# Mutations in a minibinder against class IV adenylate cyclase

The target was the class IV adenylate cyclase of Candidatus Nanohaloarchaeota archaeon SVXNc.

Target sequence: MEIETEVRYRVGKVEEKENLLEQYEKKASLRQKDSYYSPPGKDFSEDMVHYLRVRESAENSFDLHIAQSSERTEEYETGIEDPGELHLILGKLGFEKYVEVIKDRGVYDVDGFKVTLDRIEGLGYFIEIETTEEDPEMDKIAGIAEVLGLNEESKVVGKGYPDMVREEE

Starting binder sequence: MTKEELKEMKIVLSFIEERIREKVIEANKLGGDDGKEILEEVIEILERLERVFGKPFLEVLEEAMEELEQ

In silico complex, binder last:
């Protein structure tokens, strides 16, 4: 179990952000297909506290996320070998797929923080600044955002990618 | 697989386990051919879970059996 703290910004000038990020170590370049499921009889959009995700990427996982606040999430992650079978099993058990989020993600290490540059199909580009430290230094997160030219007007509050993608469907 | 990894798997699997338990309860209430059909589906689901989780699934099952013996 990990507690993840993250702050998300919408990006308009992608090349500018890519140039700024070049000074830092790029840890990965990923393509991710995330399928979010609701338990039977629950409306995913009204229960923002718990959600299940099947991630298909370089490594596949079945994840449980429990929201503790708008910026903090308790995460449980389990590696899986066959996501196709899991989709079928969840369907047989009455889980409903809420939305798919498909993205290309560049992962960077910025002063010990994980920073991702995401291209979300149907939404555009975003930067997330995140840490799993128990006592996160929010001033440092804000400092990283400033270095990357990210302002409060571009900050995404109260919504994750699944809700944003669902709203555009 | 570590004890912590198995603990995380058990937590995530609990949502699947809860739904399987509900199907077994439904099968018992219906009985007859309808009940048997549901139980056959549950057995198939359990068999498929091994393909999803592989060796870690077997470790979770083994730990559960050990707890029952205590």
């Amino acid at each position: 179990m990990e507690i993840e703290t993250e702050v998300r910004y919408r990006v308009g000038k992608v090349e500018e952000k890519e140039n700024l990020l070049e000074q830092y170590e790029k840890k990965a370049s990923l393509r991710q297909k995330d399928s979010y499921y609701s338990p039977p009889g629950k409306d995913f959009s009204e229960d923002m506290v718990h959600y299940l995700r099947v991630r298909e990427s370089a490594e596949n996982s079945f994840d449980l996320h429990i929201a503790q606040s708008s910026e903090r999430t308790e995460e449980y992650e389990t590696g899986i070998e066959d996501p196709g079978e899991l989709h079928l099993i969840l369907g047989k058990l009455g889980f409903e797929k809420y939305v798919e989020v498909i993205k290309d993600r560049g992962v960077y290490d910025v002063d010990g923080f994980k920073v991702t540059l995401d291209r979300i199909e149907g939404l555009g580009y975003f930067i997330e600044i995140e840490t799993t430290e128990e006592d996160p230094e929010m001033d440092k997160i804000a400092g990283i955002a400033e270095v990357l030219g990210l302002n409060e007007e571009s900050k995404v509050v109260g919504k994750g990618y699944p809700d944003m993608v669902r709203e555009e469907e | 697989m570590t004890k912590e990894e198995l603990k995380e798997m058990k937590i995530v699997l609990s949502f699947i386990e809860e739904r399987i338990r509900e199907k077994v309860i439904e099968a018992n209430k219906l009985g007859g051919d309808d009940g048997k059909e549901i139980l056959e589906e549950v057995i198939e689901i359990l068999e498929r879970l091994e393909r999803v989780f592989g060796k870690p699934f077997l470790e979770v099952l083994e730990e559960a059996m050990e707890e029952l013996e205590q």

All structures and all effects on affinity described here were computed, not measured.

## p.Glu8Thr and p.Arg19Glu

Predicted affinity increased over the starting design with p.Glu8Thr and p.Arg19Glu, both in binder helix 1. Glu8 had hydrogen-bonded to the backbone of target Met1 and Glu77, whereas the shorter threonine rested against target Tyr76 and Glu77. Glu19 kept the arginine's contacts with target Pro40, Leu93 and Phe95, suggesting that this patch did not need a positive charge. Neither mutation was tested alone, and both were carried forward.

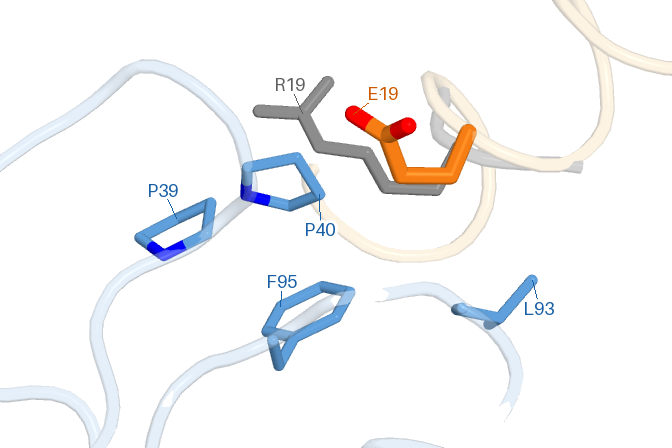
The p.Arg19Glu site, with the old side chain in gray, the new one in orange and target Pro39, Pro40, Leu93 and Phe95 in blue. Throughout, dashed lines are the polar contacts of just the one model drawn; only those that persist from model to model count as bonds in the text.

## p.Ile11Leu and p.Phe15Tyr

Adding p.Ile11Leu and p.Phe15Tyr to helix 1 decreased predicted affinity, and the mutant was dropped. Leucine lay against target Tyr76 as isoleucine had. Tyrosine stayed among target Pro39, Lys42, Phe44, Leu64 and Phe95 but lost target Leu52. Its hydroxyl may have been costly to bury in this largely nonpolar pocket, although the leucine could also have contributed.

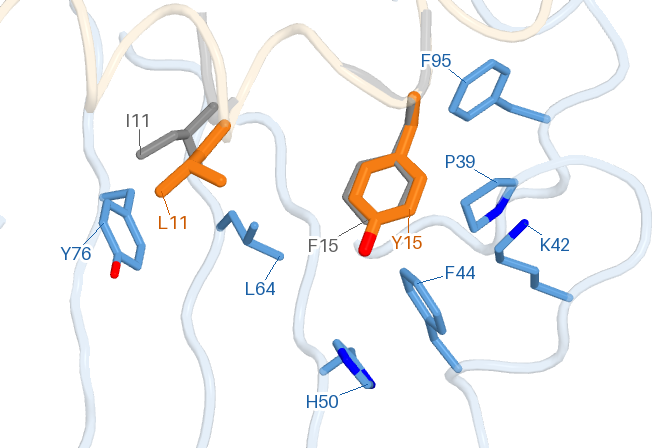
Mutations p.Phe15Tyr and p.Ile11Leu, with target residues including Phe44, Leu64, Tyr76 and Phe95.

## p.Val12Ala and p.Phe53Leu

With p.Val12Ala in helix 1 and p.Phe53Leu in helix 2, predicted affinity stayed about level with the best design so far. Alanine kept target Tyr76 but gave up target Phe62 and Thr78. Leucine only grazed the surface, where Phe53 had met target Phe62, Thr78, Ile80 and Leu86. Binder Met9 and Leu13 picked up target Thr78 and Phe62 respectively, perhaps compensating. The pair was not kept.

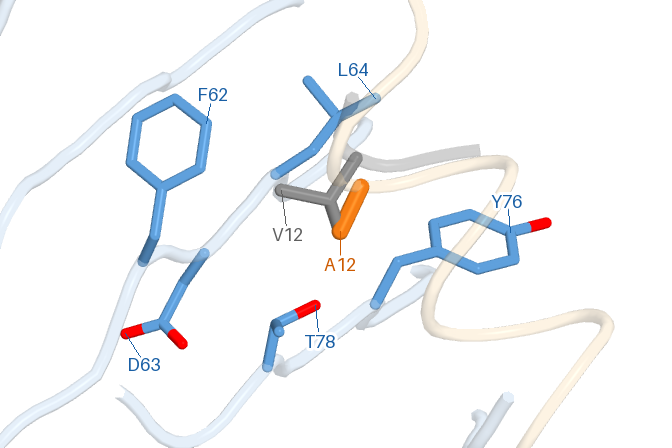
Mutation p.Val12Ala near target Phe62, Tyr76 and Thr78.

## p.Met9Gln and p.Arg48Tyr

The mutant carrying p.Met9Gln in helix 1 and p.Arg48Tyr in helix 2 showed decreased predicted affinity and was set aside. Binder position 9 only brushed target Thr78 before and after. Tyrosine preserved Arg48's packing against target Ile89 but lost the packing and salt bridge with target Glu85. That loss plausibly outweighed any relief from removing a positive charge near target Lys92.

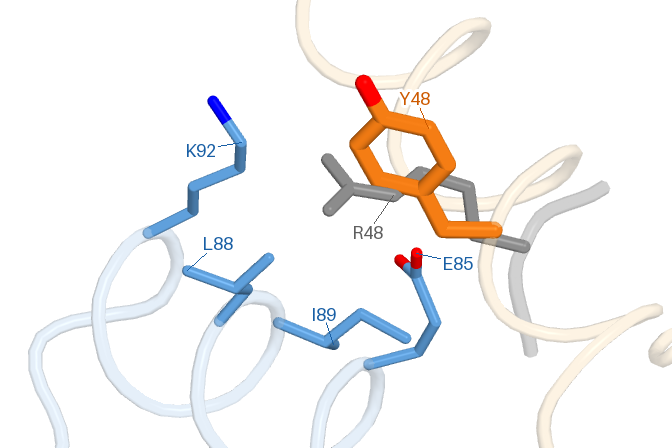
Mutation p.Arg48Tyr beside target Glu85, Leu88, Ile89 and Lys92.

## p.Glu18Asp and p.Glu19Ala

Predicted affinity hardly moved with p.Glu18Asp and p.Glu19Ala in helix 1, and neither was retained. Aspartate lost a marginal contact with target Lys42. Alanine still reached target Pro40 and Leu93, though not Phe95, and binder Ile20 gained contact with target Leu93. A long side chain at position 19 therefore seemed dispensable.

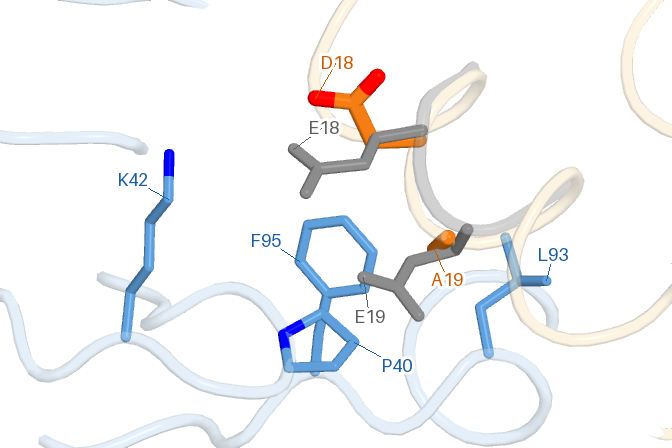
Mutations p.Glu19Ala and p.Glu18Asp with target Pro40, Lys42, Leu93 and Phe95.

## p.Val12Ala and p.Leu13Asn

Together, p.Val12Ala and p.Leu13Asn in helix 1 increased predicted affinity. Alanine again kept only target Tyr76, while Asn13 settled against target Phe62, replacing a leucine that had made no lasting contact. Binder Met9 gained target Thr78 and binder Ile45 gained target Lys92, although binder Arg51 lost its salt bridge to target Glu85. The smaller residue at position 12 may have let its neighbours approach the target, but its effect was never isolated. This mutant became the best design so far.

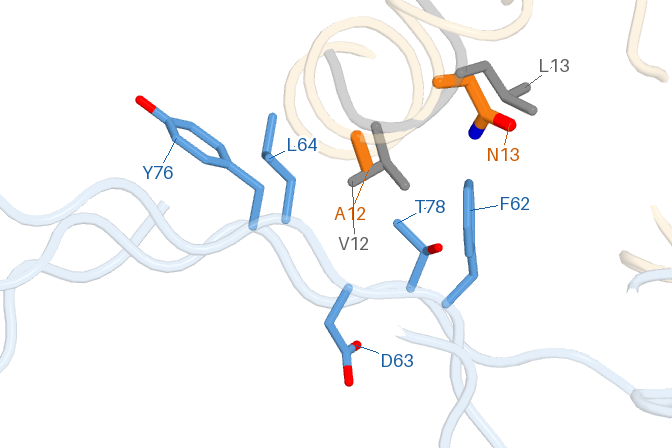
Mutations p.Val12Ala and p.Leu13Asn near target Phe62, Leu64, Tyr76 and Thr78.

## p.Glu40Asp and p.Glu69Asp

The mutations p.Glu40Asp in helix 2 and p.Glu69Asp in helix 3 left predicted affinity essentially unchanged. Both preserved the charge, and neither position engaged the target consistently before or after. They were not carried forward.

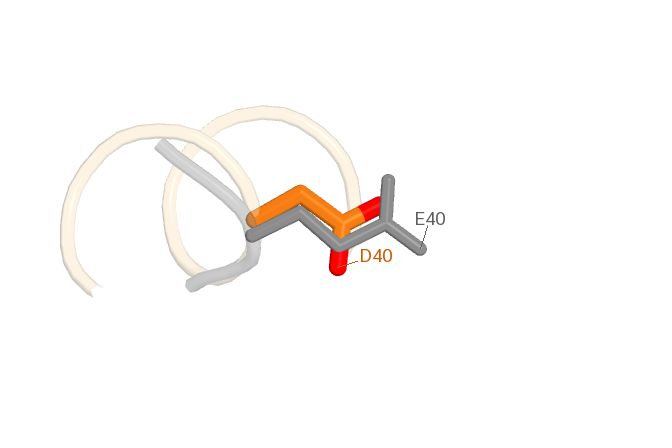
Mutation p.Glu40Asp, with no target residue near enough to draw.

## p.Glu18Lys and p.Val52Met

Predicted affinity decreased with p.Glu18Lys in helix 1 and p.Val52Met in helix 2, so both were discarded. The charge reversal removed the salt bridge that Glu18 made with target Lys42 in the best design so far. Methionine still lay against target Ile80, Glu85 and Leu86, but the main-chain hydrogen bond to target Glu81 disappeared. The longer side chain may have displaced the binder's backbone.

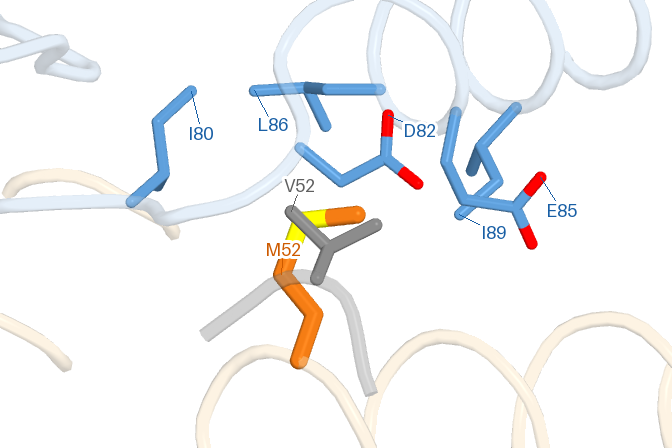
Mutation p.Val52Met among target Ile80, Glu85, Leu86 and Ile89.

## p.Thr8Gly and p.Gly54Arg

A large decrease in predicted affinity followed p.Thr8Gly in helix 1 and p.Gly54Arg in the loop after helix 2. Glycine lost the threonine's hydrogen bond to the backbone of target Met1 and only skimmed target Tyr76. Arg54 formed a salt bridge with target Glu81, which did not rescue the mutant. Glycine tends to destabilize helices but accommodates tight turns, so either mutation could have disturbed the backbone. Neither was kept.

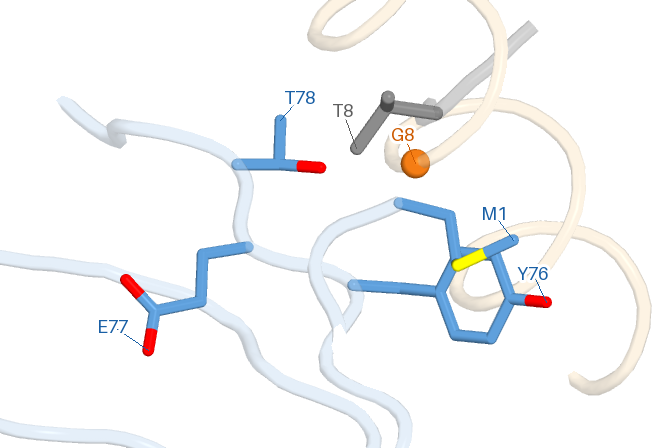
Mutation p.Thr8Gly with target Met1, Tyr76, Glu77 and Thr78.

## p.Lys23Ala and p.Arg48Lys

Combining p.Lys23Ala in helix 1 with p.Arg48Lys in helix 2 sharply decreased predicted affinity, and the pair was dropped. Alanine no longer reached target Leu93, whereas Lys48 preserved the salt bridge to target Glu85 and the packing against target Ile89. Binder Asn13, Ile16 and Glu41 also lost contacts. Shortening residue 23 was the more visible cause, but lysine may also have been an imperfect substitute for arginine.

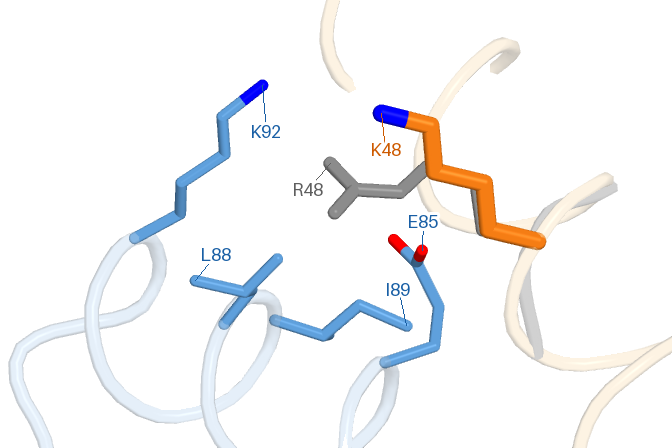
Mutation p.Arg48Lys beside target Glu85, Leu88, Ile89 and Lys92.

## p.Arg48Asn and p.Phe53Leu

Predicted affinity decreased greatly with p.Arg48Asn and p.Phe53Leu in helix 2, and they were not retained. The binder could not be placed reliably, so its new contacts were unknown. Arg48 had paired with target Glu85, and Phe53 had covered target Phe62 and Ile80. Because p.Phe53Leu had been tolerated earlier, the short, neutral asparagine was the likelier cause, although that earlier mutant differed elsewhere.

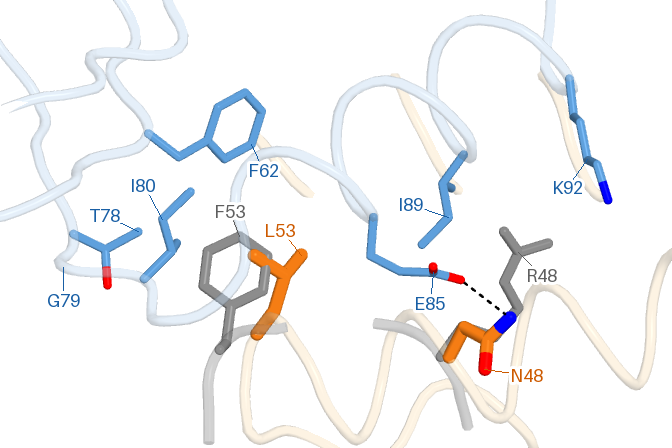
Mutations p.Arg48Asn and p.Phe53Leu with target Phe62, Ile80, Glu85 and Ile89.

## p.Met9Leu and p.Lys23Glu

The helix 1 mutations p.Met9Leu and p.Lys23Glu produced a steep decrease in predicted affinity and were discarded. Leucine lost the methionine's contact with target Thr78 and only brushed target Leu64. Glutamate, like alanine before it, failed to hold target Leu93, suggesting that the lysine's long hydrocarbon stem had been useful. Either loss could have mattered.

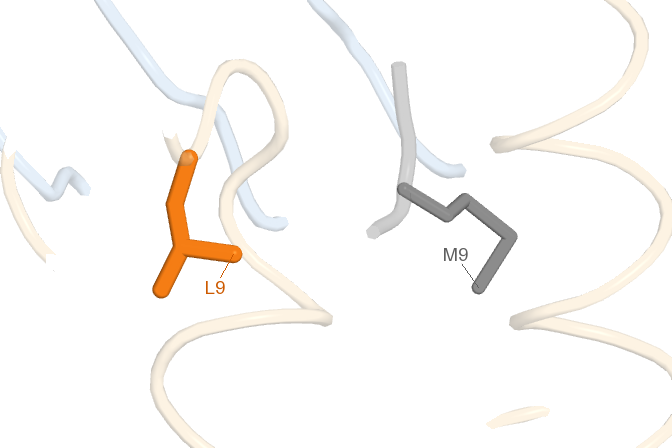
Mutation p.Met9Leu, with the old binder overlaid on the new pose and no target residue near enough to draw.

## p.Asn13Tyr and p.Ile20Pro

With p.Asn13Tyr and p.Ile20Pro in helix 1, predicted affinity decreased markedly. No trustworthy model of the complex emerged, and the mutant was set aside. Asn13 had rested against target Phe62, while Ile20 had scarcely met target Leu93. Proline lacks the amide hydrogen needed within a helix and may have distorted it, though the bulky tyrosine could also have interfered.

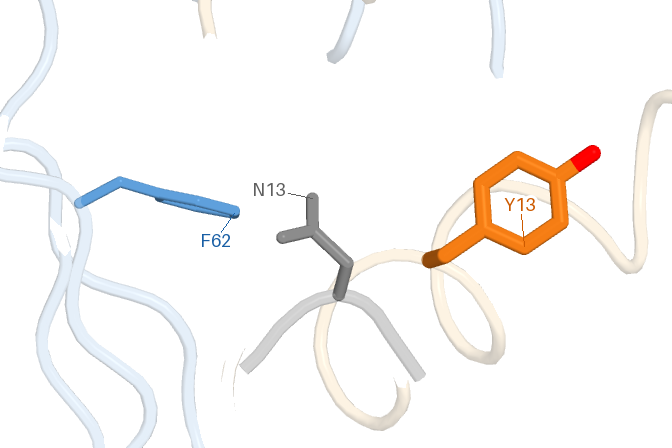
Mutation p.Asn13Tyr next to target Phe62.

## p.Ile11Met and p.Lys23Tyr

Little changed in predicted affinity with p.Ile11Met and p.Lys23Tyr in helix 1, and the best design so far stood. Methionine maintained the contact with target Tyr76, and tyrosine the one with target Leu93. This suggested that position 23 needed nonpolar surface within reach of that leucine more than it needed a positive charge.

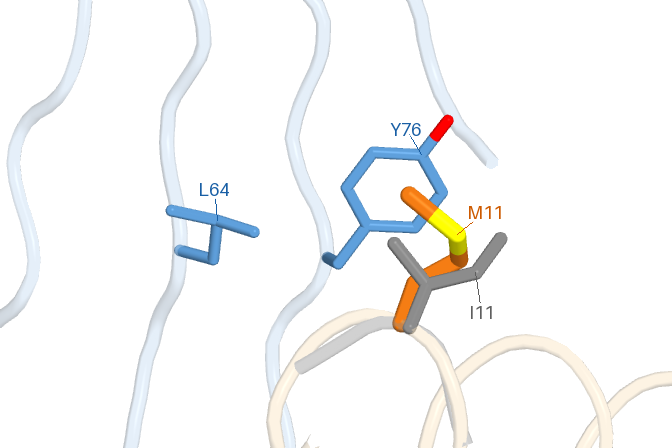
Mutation p.Ile11Met near target Leu64 and Tyr76.

## p.Glu18Val and p.Glu41Gln

Predicted affinity held roughly steady after p.Glu18Val in helix 1 and p.Glu41Gln in helix 2, which were not kept. Valine gave up the salt bridge to target Lys42, and glutamine the contact with target Lys92. Neither interaction appeared essential. The earlier decrease with p.Glu18Lys and p.Val52Met thus probably reflected the methionine or the added positive charge more than the missing bridge.

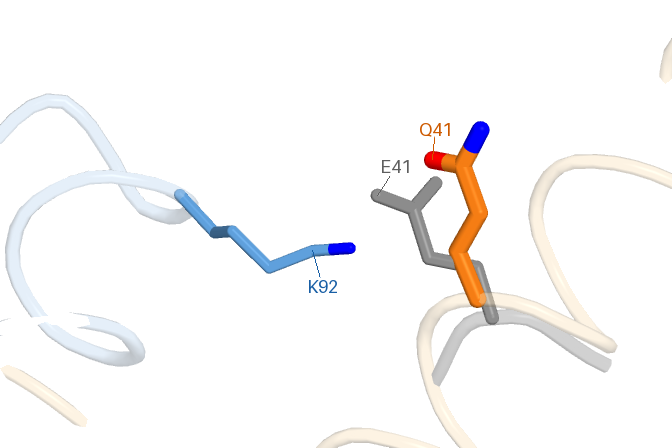
Mutation p.Glu41Gln beside target Lys92.

## p.Glu18Asp and p.Phe53Tyr

Pairing p.Glu18Asp in helix 1 with p.Phe53Tyr in helix 2 decreased predicted affinity, and the mutant was dropped. Aspartate lost the bridge to target Lys42. Tyrosine kept target Ile80 but exchanged target Phe62 for Thr78. Since aspartate at position 18 had been tolerated in another pair, the likelier explanation was a hydroxyl poorly suited to this nonpolar patch.

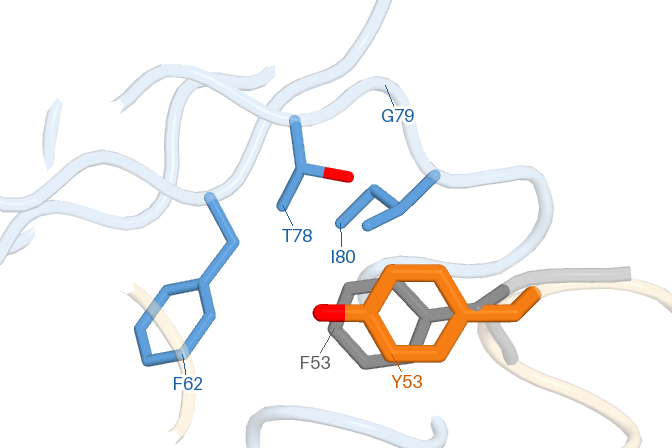
Mutation p.Phe53Tyr with target Phe62, Thr78, Gly79 and Ile80.

## p.Phe15Lys and p.Ile45Trp

The mutant with p.Phe15Lys in helix 1 and p.Ile45Trp in helix 2 showed a large decrease in predicted affinity and was discarded. Its position on the target was too uncertain to assign contacts. Phe15 had filled the pocket formed by target Pro39, Lys42, Phe44, His50, Leu64 and Phe95, where burying a charge would probably be costly. Tryptophan may also have crowded the site where Ile45 had met target Lys92.

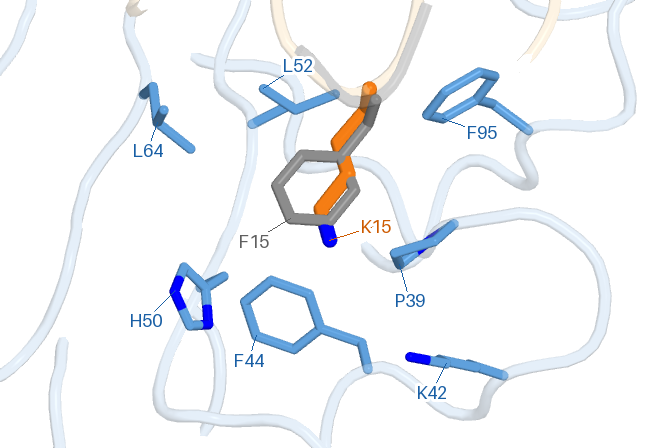
Mutation p.Phe15Lys, with target residues including Pro39, Phe44, His50, Leu64 and Phe95.

## p.Glu8Thr, p.Val12Ala, p.Leu13Asn and p.Arg19Glu combined

The best design overall carried these four mutations. Its predicted affinity was greatly increased over the start, and its interface was modelled with confidence.

Final binder sequence: MTKEELKTMKIANSFIEEEIREKVIEANKLGGDDGKEILEEVIEILERLERVFGKPFLEVLEEAMEELEQ

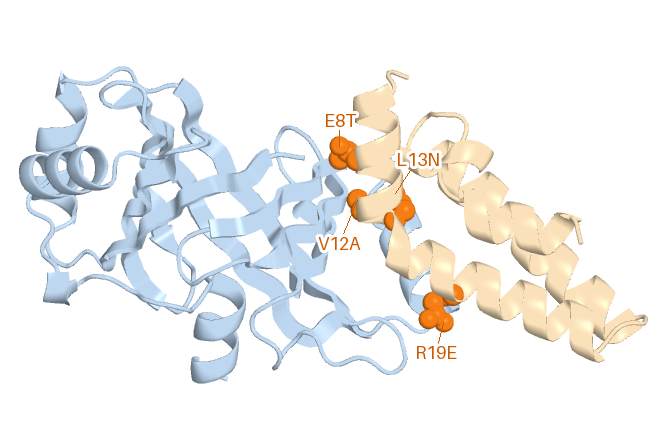
The final complex, with the target in pale blue, the binder in pale orange and side chains that differ from the start as orange spheres.

Because mutations came in pairs, preferences at single positions remained inferences. On binder helix 1, the predictions favored phenylalanine at 15 in the pocket around target Phe44, Leu64 and Phe95, with binder Ile16 against target Phe62, Leu90 and Phe95. They also favored threonine at 8, a nonpolar residue at 11 and alanine at 12 around target Tyr76, alongside asparagine at 13. Position 23 appeared to need enough nonpolar reach to meet target Leu93, while 18 and 19 were more permissive.

On binder helix 2, the predictions favored arginine at 48 for target Glu85 and Ile89, a compact valine at 52 with its backbone bond to target Glu81, and phenylalanine at 53 against target Phe62 and Ile80. They disfavored mutants that added a hydroxyl to either interface phenylalanine, put a charge at 15, replaced Arg48, enlarged Val52, or introduced glycine or proline into helix 1.